The target is ubiquitin-like small modifier protein 1 from Symbiobacterium, a small protein of the ubiquitin-like family; the sequence shown may be one domain of it. The binder is a nanobody, a single antibody domain that mostly grips its target through three loops, CDR1, CDR2 and CDR3. Residues are numbered sequentially along each chain as shown.

Target sequence: MRIRLYGLLRDAAERQTALEMDVCEGETVGSLIDRLVAKYPRMRPLLFERPGVLYRHVMIVRNGRDVRDGEGLATPVLPDDEMAIFPPSAGG

Starting binder sequence: EVQLVESGGGLVQAGESLRLSCAASGSVSNIEYRGWYRQPPGKQREGVAAIFSDGYIFYAESVKGRFAISKANAKNTVYLQMNSLRPEDTAVYYCKVFYNGEVYWGQGTQVTVSS

This is the structural model for those sequences.
């Protein structure tokens, strides 16, 4: 599974613009994000307001679709999926 | 605030083409995500195509090779070129923009493809 990183997430991921991650059986967007943050702990303050709660200004896109338009963090993921993560904007 | 104006929908025959436009108004720059969604009659809204700020493009499997998304940054406009239209493409098409931490939706434009 490919994960595209935007904004400050690239710095938190050692300047990588994209990552490859294996998909576990029964994996969801939420469980995948937890595993990602476990690997790159500096992502946590960019994504979560508190445990299990994304900042409202974070967008996660699965296969071109914003996950909030569906099941949110409970959205199932598959090995061939593509995901993009947009942290809160630093601009203004 | 951002306002989205969609245009280009209509009634066409199977096999014909349409081009949808979605123009963002207001003082915007470097829009992070622009997506096209569609809602077929009696069904849930589904993703069709998306273009990201770095130029990466995604297509739903059902439209690959037939639809093309593009953008004109100077006009803050995203386009969806829809070729080889099928009756199954009949839906209300919406654009969605993610900008500066906020989500914006267009009002929708009807596309009807008759056999």
């Amino acid at each position: 599974m490919r994960i595209r990183l935007y904004g400050l997430l690239r710095d938190a991921a050692e300047r990588q613009t994209a990552l490859e991650m294996d998909v576990c059986e029964g994996e969801t967007v939420g469980s995948l994000i937890d595993r990602l943050v476990a690997k790159y702990p500096r992502m946590r303050p960019l994504l979560f307001e508190r445990p299990g709660v994304l900042y409202r200004h974070v967008m996660i896109v699965r296969n071109g679709r914003d996950v909030r338009d569906g099941e949110g963090l409970a959205t199932p993921v598959l090995p061939d999926d593509e995901m993009a993560i947009f942290p809160p904007s630093a601009g203004g | 605030e951002v306002q989205l104006v969609e245009s280009g929908g209509g009634l066409v025959q199977a096999g014909e083409s349409l081009r949808l436009s979605c123009a963002a108004s207001g003082s915007v720059s470097n829009i992070e995500y622009r997506g096209w969604y569609r809602q077929p009659p009696g069904k849930q809204r589904e993703g069709v195509a998306a273009i990201f700020s770095d130029g990466y493009i995604f297509y739903a499997e059902s439209v690959k090779g037939r639809f093309a998304i593009s953008k004109a940054n100077a006009k803050n406009t995203v386009y969806l070129q829809m070729n080889s239209l099928r009756p199954e493409d009949t839906a209300v098409y919406y654009c969605k923009v993610f900008y500066n931490g906020e989500v914006y939706w267009g009002q929708g434009t009807q596309v009807t493809v008759s056999s």

The site on the target is a strand surface with loops and a helix around it. Target residues Y6, M59, V61, A84 and F86 give it a greasy centre. Charged residues surround that centre: R4, R10, R56 and R65 are positive, while D66, D69 and E82 are negative. N63 and G64 lie in a nearby loop.

The starting binder matches this pattern. Its Y33, F52 and F98 cover the greasy centre, and F58 packs on N63 and G64. Around them, binder D54 pairs with target R10, E102 with R56, and K96 with D66 and D69. Binder Y56 hydrogen-bonds to E82. From the framework, Y37 and W105 reach D69, and the backbone of R45 hydrogen-bonds to R65.

All structures and binding outcomes below are calculated, and none has been tested at the bench. Each candidate changes the current lead, which is replaced only when a candidate is predicted to do better.

## Candidate 1: E32N

The starting binder is the current lead. In CDR1, the mutation E32N swaps a negatively charged side chain for a neutral polar one of similar size. Does losing the charge matter here?

Result: E32N performs on a par with the current lead in silico, so the lead stays as it is. Binder E32 packs on target F86, and N32 does the same. F86 is an uncharged aromatic residue, which probably explains why the charge counts for little.

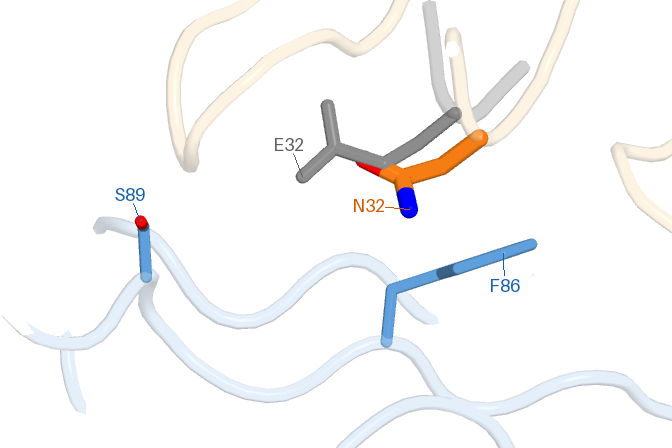
Close-up of E32N beside target residues F86 and S89, with the old side chain in gray, the new one in orange and the target's residues in blue. Dashes in these pictures mark polar contacts in a single prediction; a bond that most other predictions lack is treated as absent in the text.

## Candidate 2: E32H + F58T + V103H

This candidate places histidine at position 32 in CDR1 and at 103 in CDR3, and trades the large aromatic F58 in CDR2 for small, polar threonine. Can the interface absorb all three?

Result: The trio is predicted to impair binding, and the current lead is kept. Before the change, E32 packs on F86, F58 packs on N63 and G64, and V103 makes only slight contact with M59 and D66. The model gives no reliable placement for the new side chains, so their contacts cannot be read. Losing the bulk of F58 may contribute, but nothing here separates the three mutations.

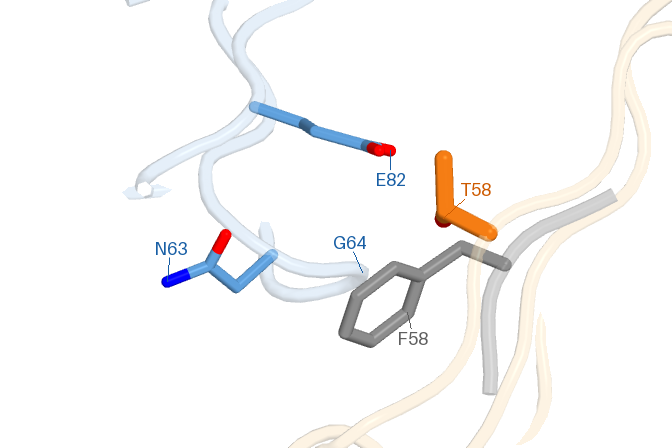
Close-up of F58T beside target residues N63, G64 and E82.

## Candidate 3: Y33L + D54N + F58D

Here CDR1 loses an aromatic residue at Y33L, while CDR2 loses a charge at D54N and gains one at F58D. What does the interface make of the exchange?

Result: This candidate is strongly disfavored by the calculation, and the current lead is unchanged. In the lead, Y33 packs on M59, V61 and F86, and its side chain hydrogen-bonds to the backbone of G64. D54 packs on Y6, hydrogen-bonds to it and forms a salt bridge with R10, while F58 packs on N63 and G64. The predicted pose of the variant is too uncertain to show what replaces these contacts. Removing the negative charge facing R10 is a plausible cost, though the blame cannot be divided among the three.

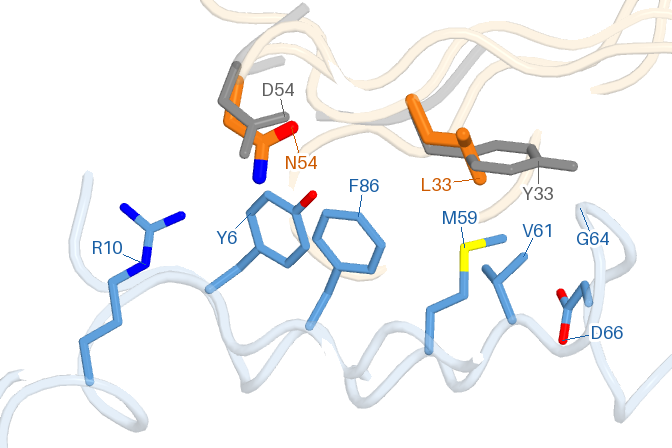
Close-up of D54N and Y33L, with the variant laid onto the earlier design's pose, beside target residues Y6, R10, M59, V61, G64, D66 and F86.

## Candidate 4: F58M

Position 58 in CDR2 now changes alone. F58M replaces a rigid aromatic ring with a long, flexible side chain that is still hydrophobic. Is the ring itself needed?

Result: F58M outperforms the current lead in silico by a plain margin and becomes the new lead. F58 packs on N63 and G64; M58 keeps both and adds E82 and M83. Nearby, binder Y56 now packs on E82 as well as hydrogen-bonding to it. The likely reason is that methionine's flexible chain can spread over more of the target surface.

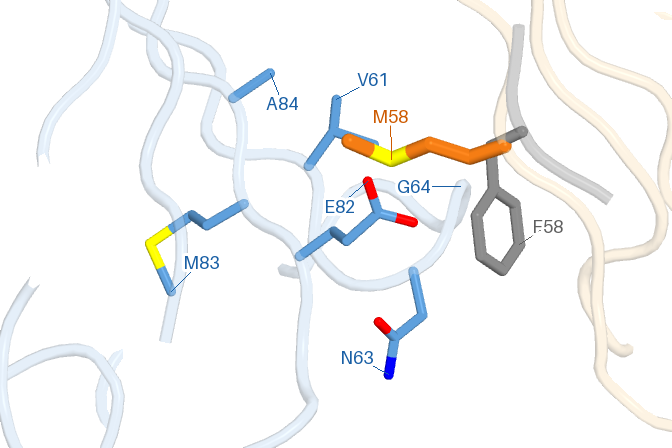
Close-up of F58M beside target residues V61, N63, G64, E82, M83 and A84.

## Candidate 5: Y56F

Y56 sits in CDR2, close to M58. The mutation Y56F keeps the aromatic ring and removes only its hydroxyl group. How much can one small polar group be worth?

Result: Y56F underperforms the current lead by a large margin in silico, so M58 and Y56 both stay. The packing on R4 and E82 survives the change, and binder Y33 even picks up packing on F86. What disappears is the hydrogen bond to E82. The probable reason is that phenylalanine leaves this charged target residue without its polar partner.

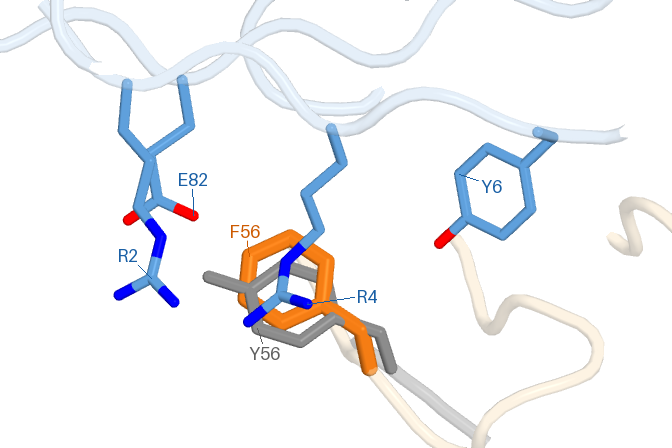
Close-up of Y56F beside target residues R2, R4, Y6 and E82.

## Candidate 6: E32N

The CDR1 mutation E32N returns, this time in a lead that carries M58. Does the new neighbourhood change its effect?

Result: The calculation finds no meaningful difference, and the current lead keeps E32. As before, both the glutamate and the asparagine pack on F86. The same inference holds: an uncharged aromatic partner gives the negative charge little to do.

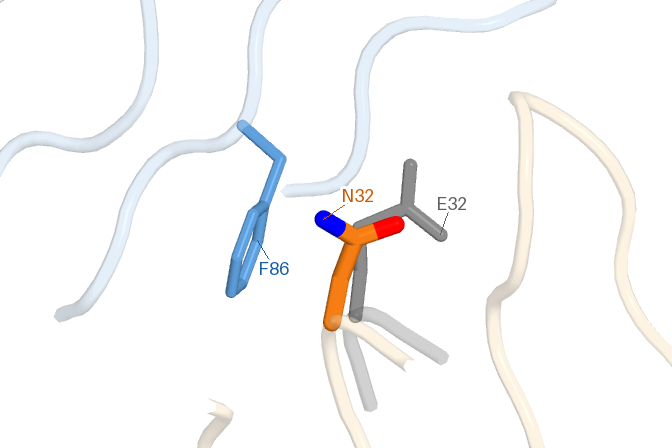
Close-up of E32N beside target residue F86.

## Candidate 7: N100D

N100 is in CDR3, near the edge of the site. N100D adds a negative charge with almost no change in size. Does the target respond to that charge?

Result: N100D is predicted to bind about as well as the current lead, which stays in place. N100 touches S89 and G92 only lightly, and D100 keeps just a slight contact with S89. Neither target residue is charged, so the added charge probably finds no strong partner.

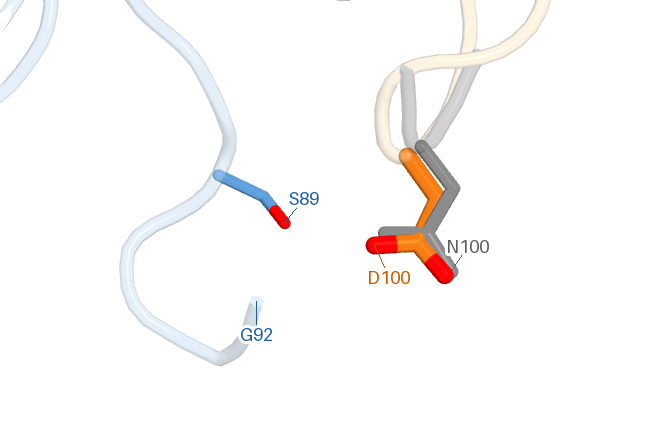
Close-up of N100D beside target residues S89 and G92.

## Candidate 8: D54Y

In CDR2, D54Y exchanges a small, negatively charged side chain for a large aromatic one. Could extra surface make up for the missing charge?

Result: The calculation strongly disfavors D54Y, and the current lead retains D54. In that lead, D54 forms salt bridges with R4 and R10, and it both packs on and hydrogen-bonds to Y6. No trustworthy placement emerges for Y54. The likely problem is that tyrosine cannot supply the negative charge that suits two arginines.

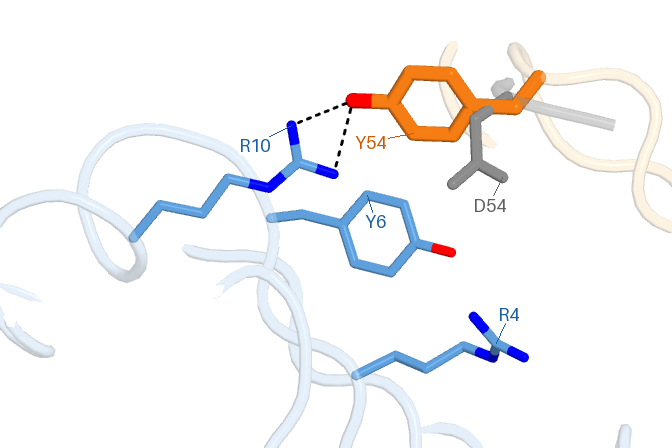
Close-up of D54Y beside target residues R4, Y6 and R10.

## Candidate 9: F52W + Y56R + E102Y

This candidate enlarges an aromatic residue in CDR2 with F52W, puts a positive charge nearby with Y56R, and removes a negative charge from CDR3 with E102Y. Do the three work together?

Result: The combination is predicted to impair binding severely, and the current lead is retained. There, F52 packs on Y6, V61, A84 and F86; Y56 packs on R4 and E82 and hydrogen-bonds to E82; and E102 forms a salt bridge with R56. The variant's pose is not dependable enough to show new contacts. Losing the negative charge opposite R56 may hurt, but the three effects cannot be separated.

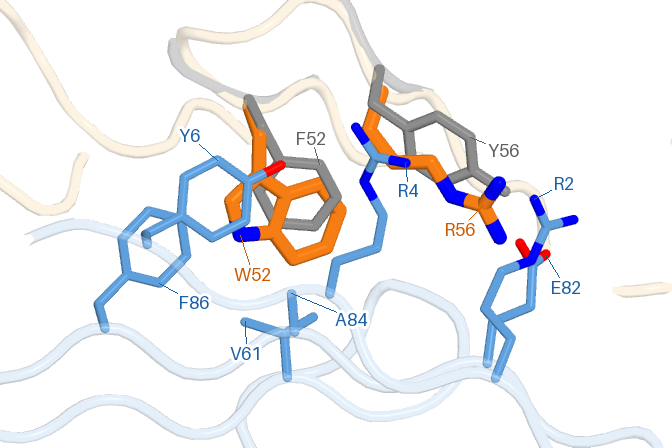
Close-up of F52W and Y56R, with the variant laid onto the earlier design's pose, beside target residues R2, R4, Y6, V61, E82, A84 and F86.

## Candidate 10: F52L

F52 faces the greasy centre from CDR2. F52L keeps the side chain hydrophobic but makes it smaller and removes the ring. Is less bulk a loss here?

Result: F52L outperforms the current lead by a large margin in silico and takes its place. Yet the contacts become fewer: F52 packs on Y6, V61, A84 and F86, while L52 packs only on Y6 and F86. The contact list therefore does not explain the gain. A smaller hydrophobic side chain may simply fit this spot with less strain.

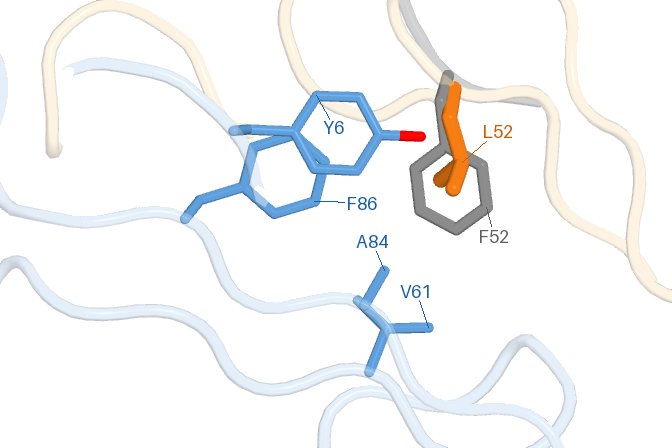
Close-up of F52L beside target residues Y6, V61, A84 and F86.

## Candidate 11: E32N

The lead now carries L52 and M58, and E32N is tried in it. Does position 32 in CDR1 matter more in this setting?

Result: E32N and the current lead come out level in the calculation, so E32 remains. Packing on F86 is again present with either residue. Contact with that aromatic side chain seems not to depend on a charge.

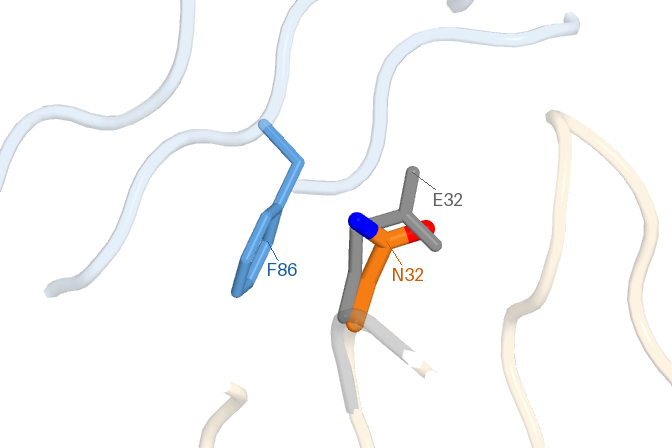
Close-up of E32N beside target residue F86.

## Candidate 12: Y33N

Y33 lies at the centre of the CDR1 contact. Y33N removes the aromatic ring but leaves a side chain able to hydrogen-bond. Is polarity enough?

Result: Y33N is predicted to impair binding by a large margin, and the current lead keeps its tyrosine. Y33 packs on M59 and V61, and its side chain hydrogen-bonds to the backbone of G64. The model does not place N33 with any certainty. Asparagine is probably too small and too polar to cover the two hydrophobic target residues.

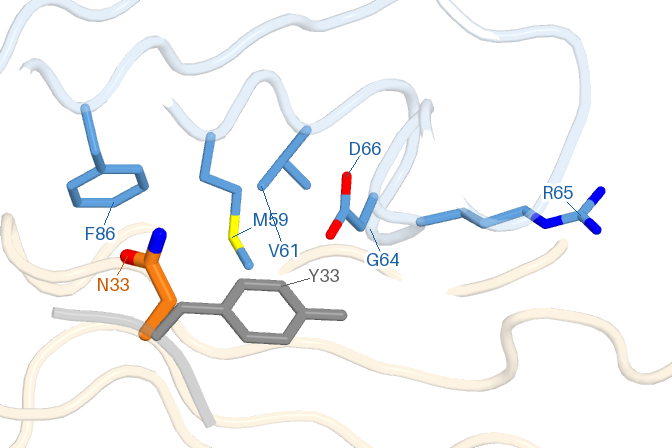
Close-up of Y33N, with the variant laid onto the earlier design's pose, beside target residues M59, V61, G64, R65, D66 and F86.

## Candidate 13: Y33G + Y56F + E102D

Here Y33G strips the side chain from a CDR1 position, Y56F removes a hydroxyl in CDR2, and E102D shortens an acidic residue in CDR3 without changing its charge. What remains of the interface?

Result: This candidate underperforms badly in silico, and the current lead stands. The contacts at stake are Y33 with M59, V61 and the backbone of G64, Y56 with R4 and E82, and the salt bridge from E102 to R56. None can be traced in the variant, whose pose is uncertain. Y56F alone was costly in an earlier lead, so it may well contribute here, but the shares of Y33G and E102D stay unknown.

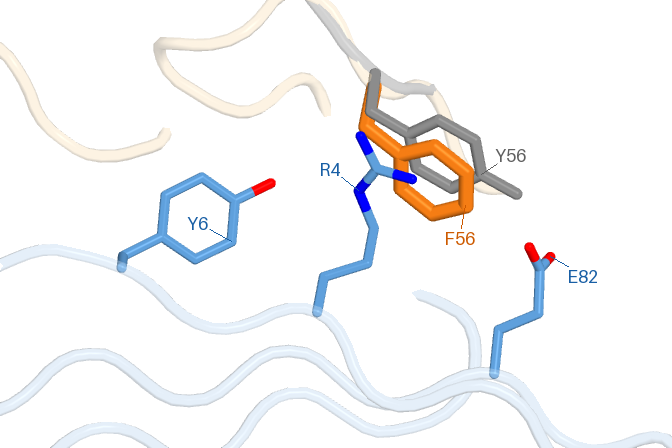
Close-up of Y56F, with the variant laid onto the earlier design's pose, beside target residues R4, Y6 and E82.

## Candidate 14: Y33L

Y33L keeps CDR1 position 33 hydrophobic but gives up both the ring and the hydroxyl. Is greasiness alone sufficient?

Result: The calculation disfavors Y33L heavily, and the current lead does not change. Y33 packs on M59 and V61 and hydrogen-bonds to the backbone of G64, whereas L33 has no reliably predicted placement. Leucine can offer hydrophobic contact but no side-chain hydrogen bond, which is a likely part of the loss.

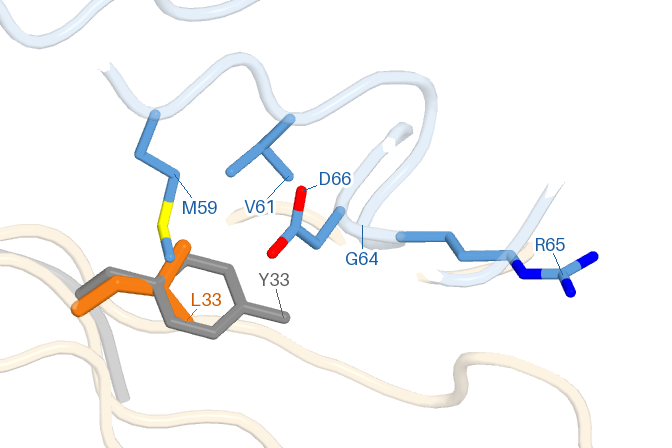
Close-up of Y33L beside target residues M59, V61, G64, R65 and D66.

## Candidate 15: S53L

S53 is a small polar residue in CDR2, beside L52. S53L makes it larger and hydrophobic. Does filling this space help?

Result: S53L leaves predicted binding essentially unchanged, so the current lead keeps S53. The serine only grazes Y6 and F86, while L53 packs on Y6. The added hydrophobic contact is real in the model but brings no clear benefit, and the contacts do not show why.

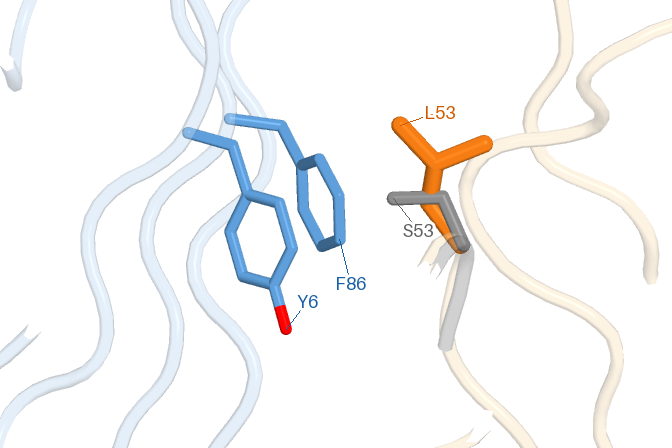
Close-up of S53L beside target residues Y6 and F86.

## Candidate 16: S53I + F98L + N100G

This candidate makes CDR2 position 53 hydrophobic with S53I. In CDR3, it replaces an aromatic residue with a smaller hydrophobic one, F98L, and removes a side chain, N100G. Is the set better than the lead?

Result: The trio is favored by the calculation by a plain margin and becomes the current lead. S53 makes slight contact with Y6 and F86, and I53 packs on Y6. F98 packs on H57, M59 and F86; L98 keeps M59 and F86 but gives up H57. Position 100 touches S89 only lightly before and after. Isoleucine's added hydrophobic surface may help, but the gain belongs to the set, since no candidate isolates its members.

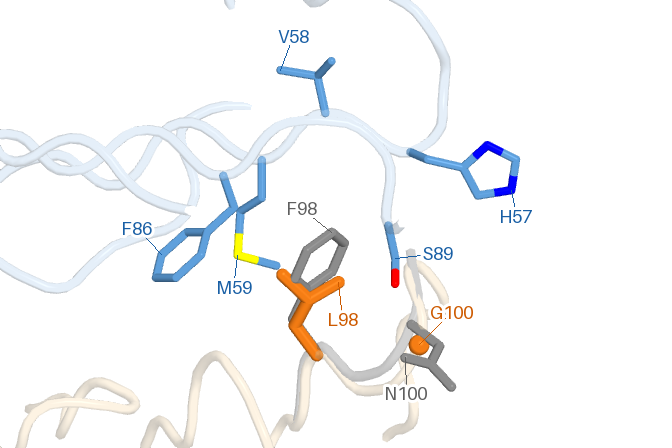
Close-up of F98L and N100G beside target residues H57, V58, M59, F86 and S89.

## Candidate 17: I53P

With I53 now in the lead, I53P tests another largely nonpolar residue at the same CDR2 position, one whose ring restricts the backbone. Will any greasy residue do?

Result: I53P is predicted to impair binding by a large margin, and the current lead keeps I53. P53 still packs on Y6 and even adds F86, but binder E32 loses its packing on F86. These contacts alone do not account for so large a drop. Proline's rigidity may disturb the loop.

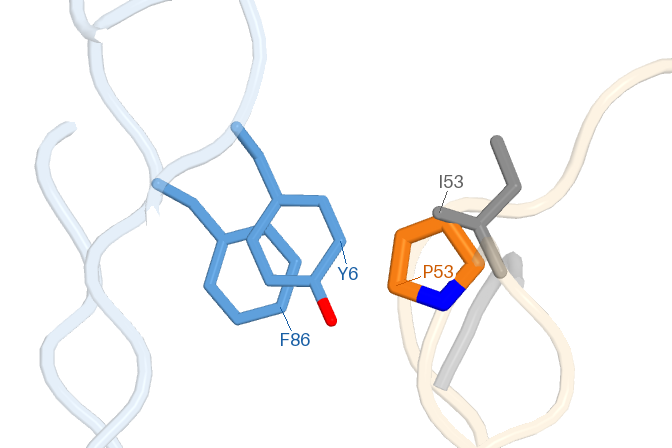
Close-up of I53P beside target residues Y6 and F86.

## The overall best design

The lead from S53I + F98L + N100G is the overall best. Relative to the starting binder it carries F52L, S53I, F58M, F98L and N100G, and it is predicted to bind far better.

Final binder sequence: EVQLVESGGGLVQAGESLRLSCAASGSVSNIEYRGWYRQPPGKQREGVAAILIDGYIMYAESVKGRFAISKANAKNTVYLQMNSLRPEDTAVYYCKVLYGGEVYWGQGTQVTVSS

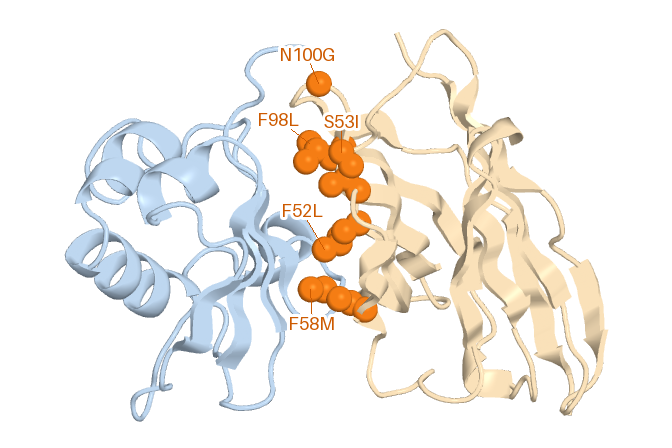
The whole final complex, with the target in pale blue, the binder in pale orange and the side chains that differ from the start shown as orange spheres.

## What this target wants from a binder

The predictions favor a binder with a hydrophobic centre and well-matched polar contacts around it. At position 33, keep tyrosine: it covers M59 and V61 and hydrogen-bonds to the backbone of G64, and both asparagine and leucine are heavily disfavored when tried alone. At 56, keep tyrosine too, because its hydroxyl reaches E82 and phenylalanine does not replace it. At 54, keep aspartate near R4, R10 and Y6, and avoid tyrosine.

Size matters in the hydrophobic positions. Leucine is favored over phenylalanine at 52, and methionine over phenylalanine at 58, where it reaches N63, G64, E82 and M83. At 53, isoleucine belongs to a favored set, leucine alone is neutral, and proline is best avoided. Leucine at 98 and glycine at 100 come from that same set, so their separate value is unknown.

Position 32 tolerates glutamate or asparagine against F86, and position 100 accepts aspartate without clear gain or loss. E102 faces R56 and K96 faces D66 and D69 with fitting charges, which makes them sensible to keep. That advice rests on their contacts, since E102 changes only within groups and K96 is never varied.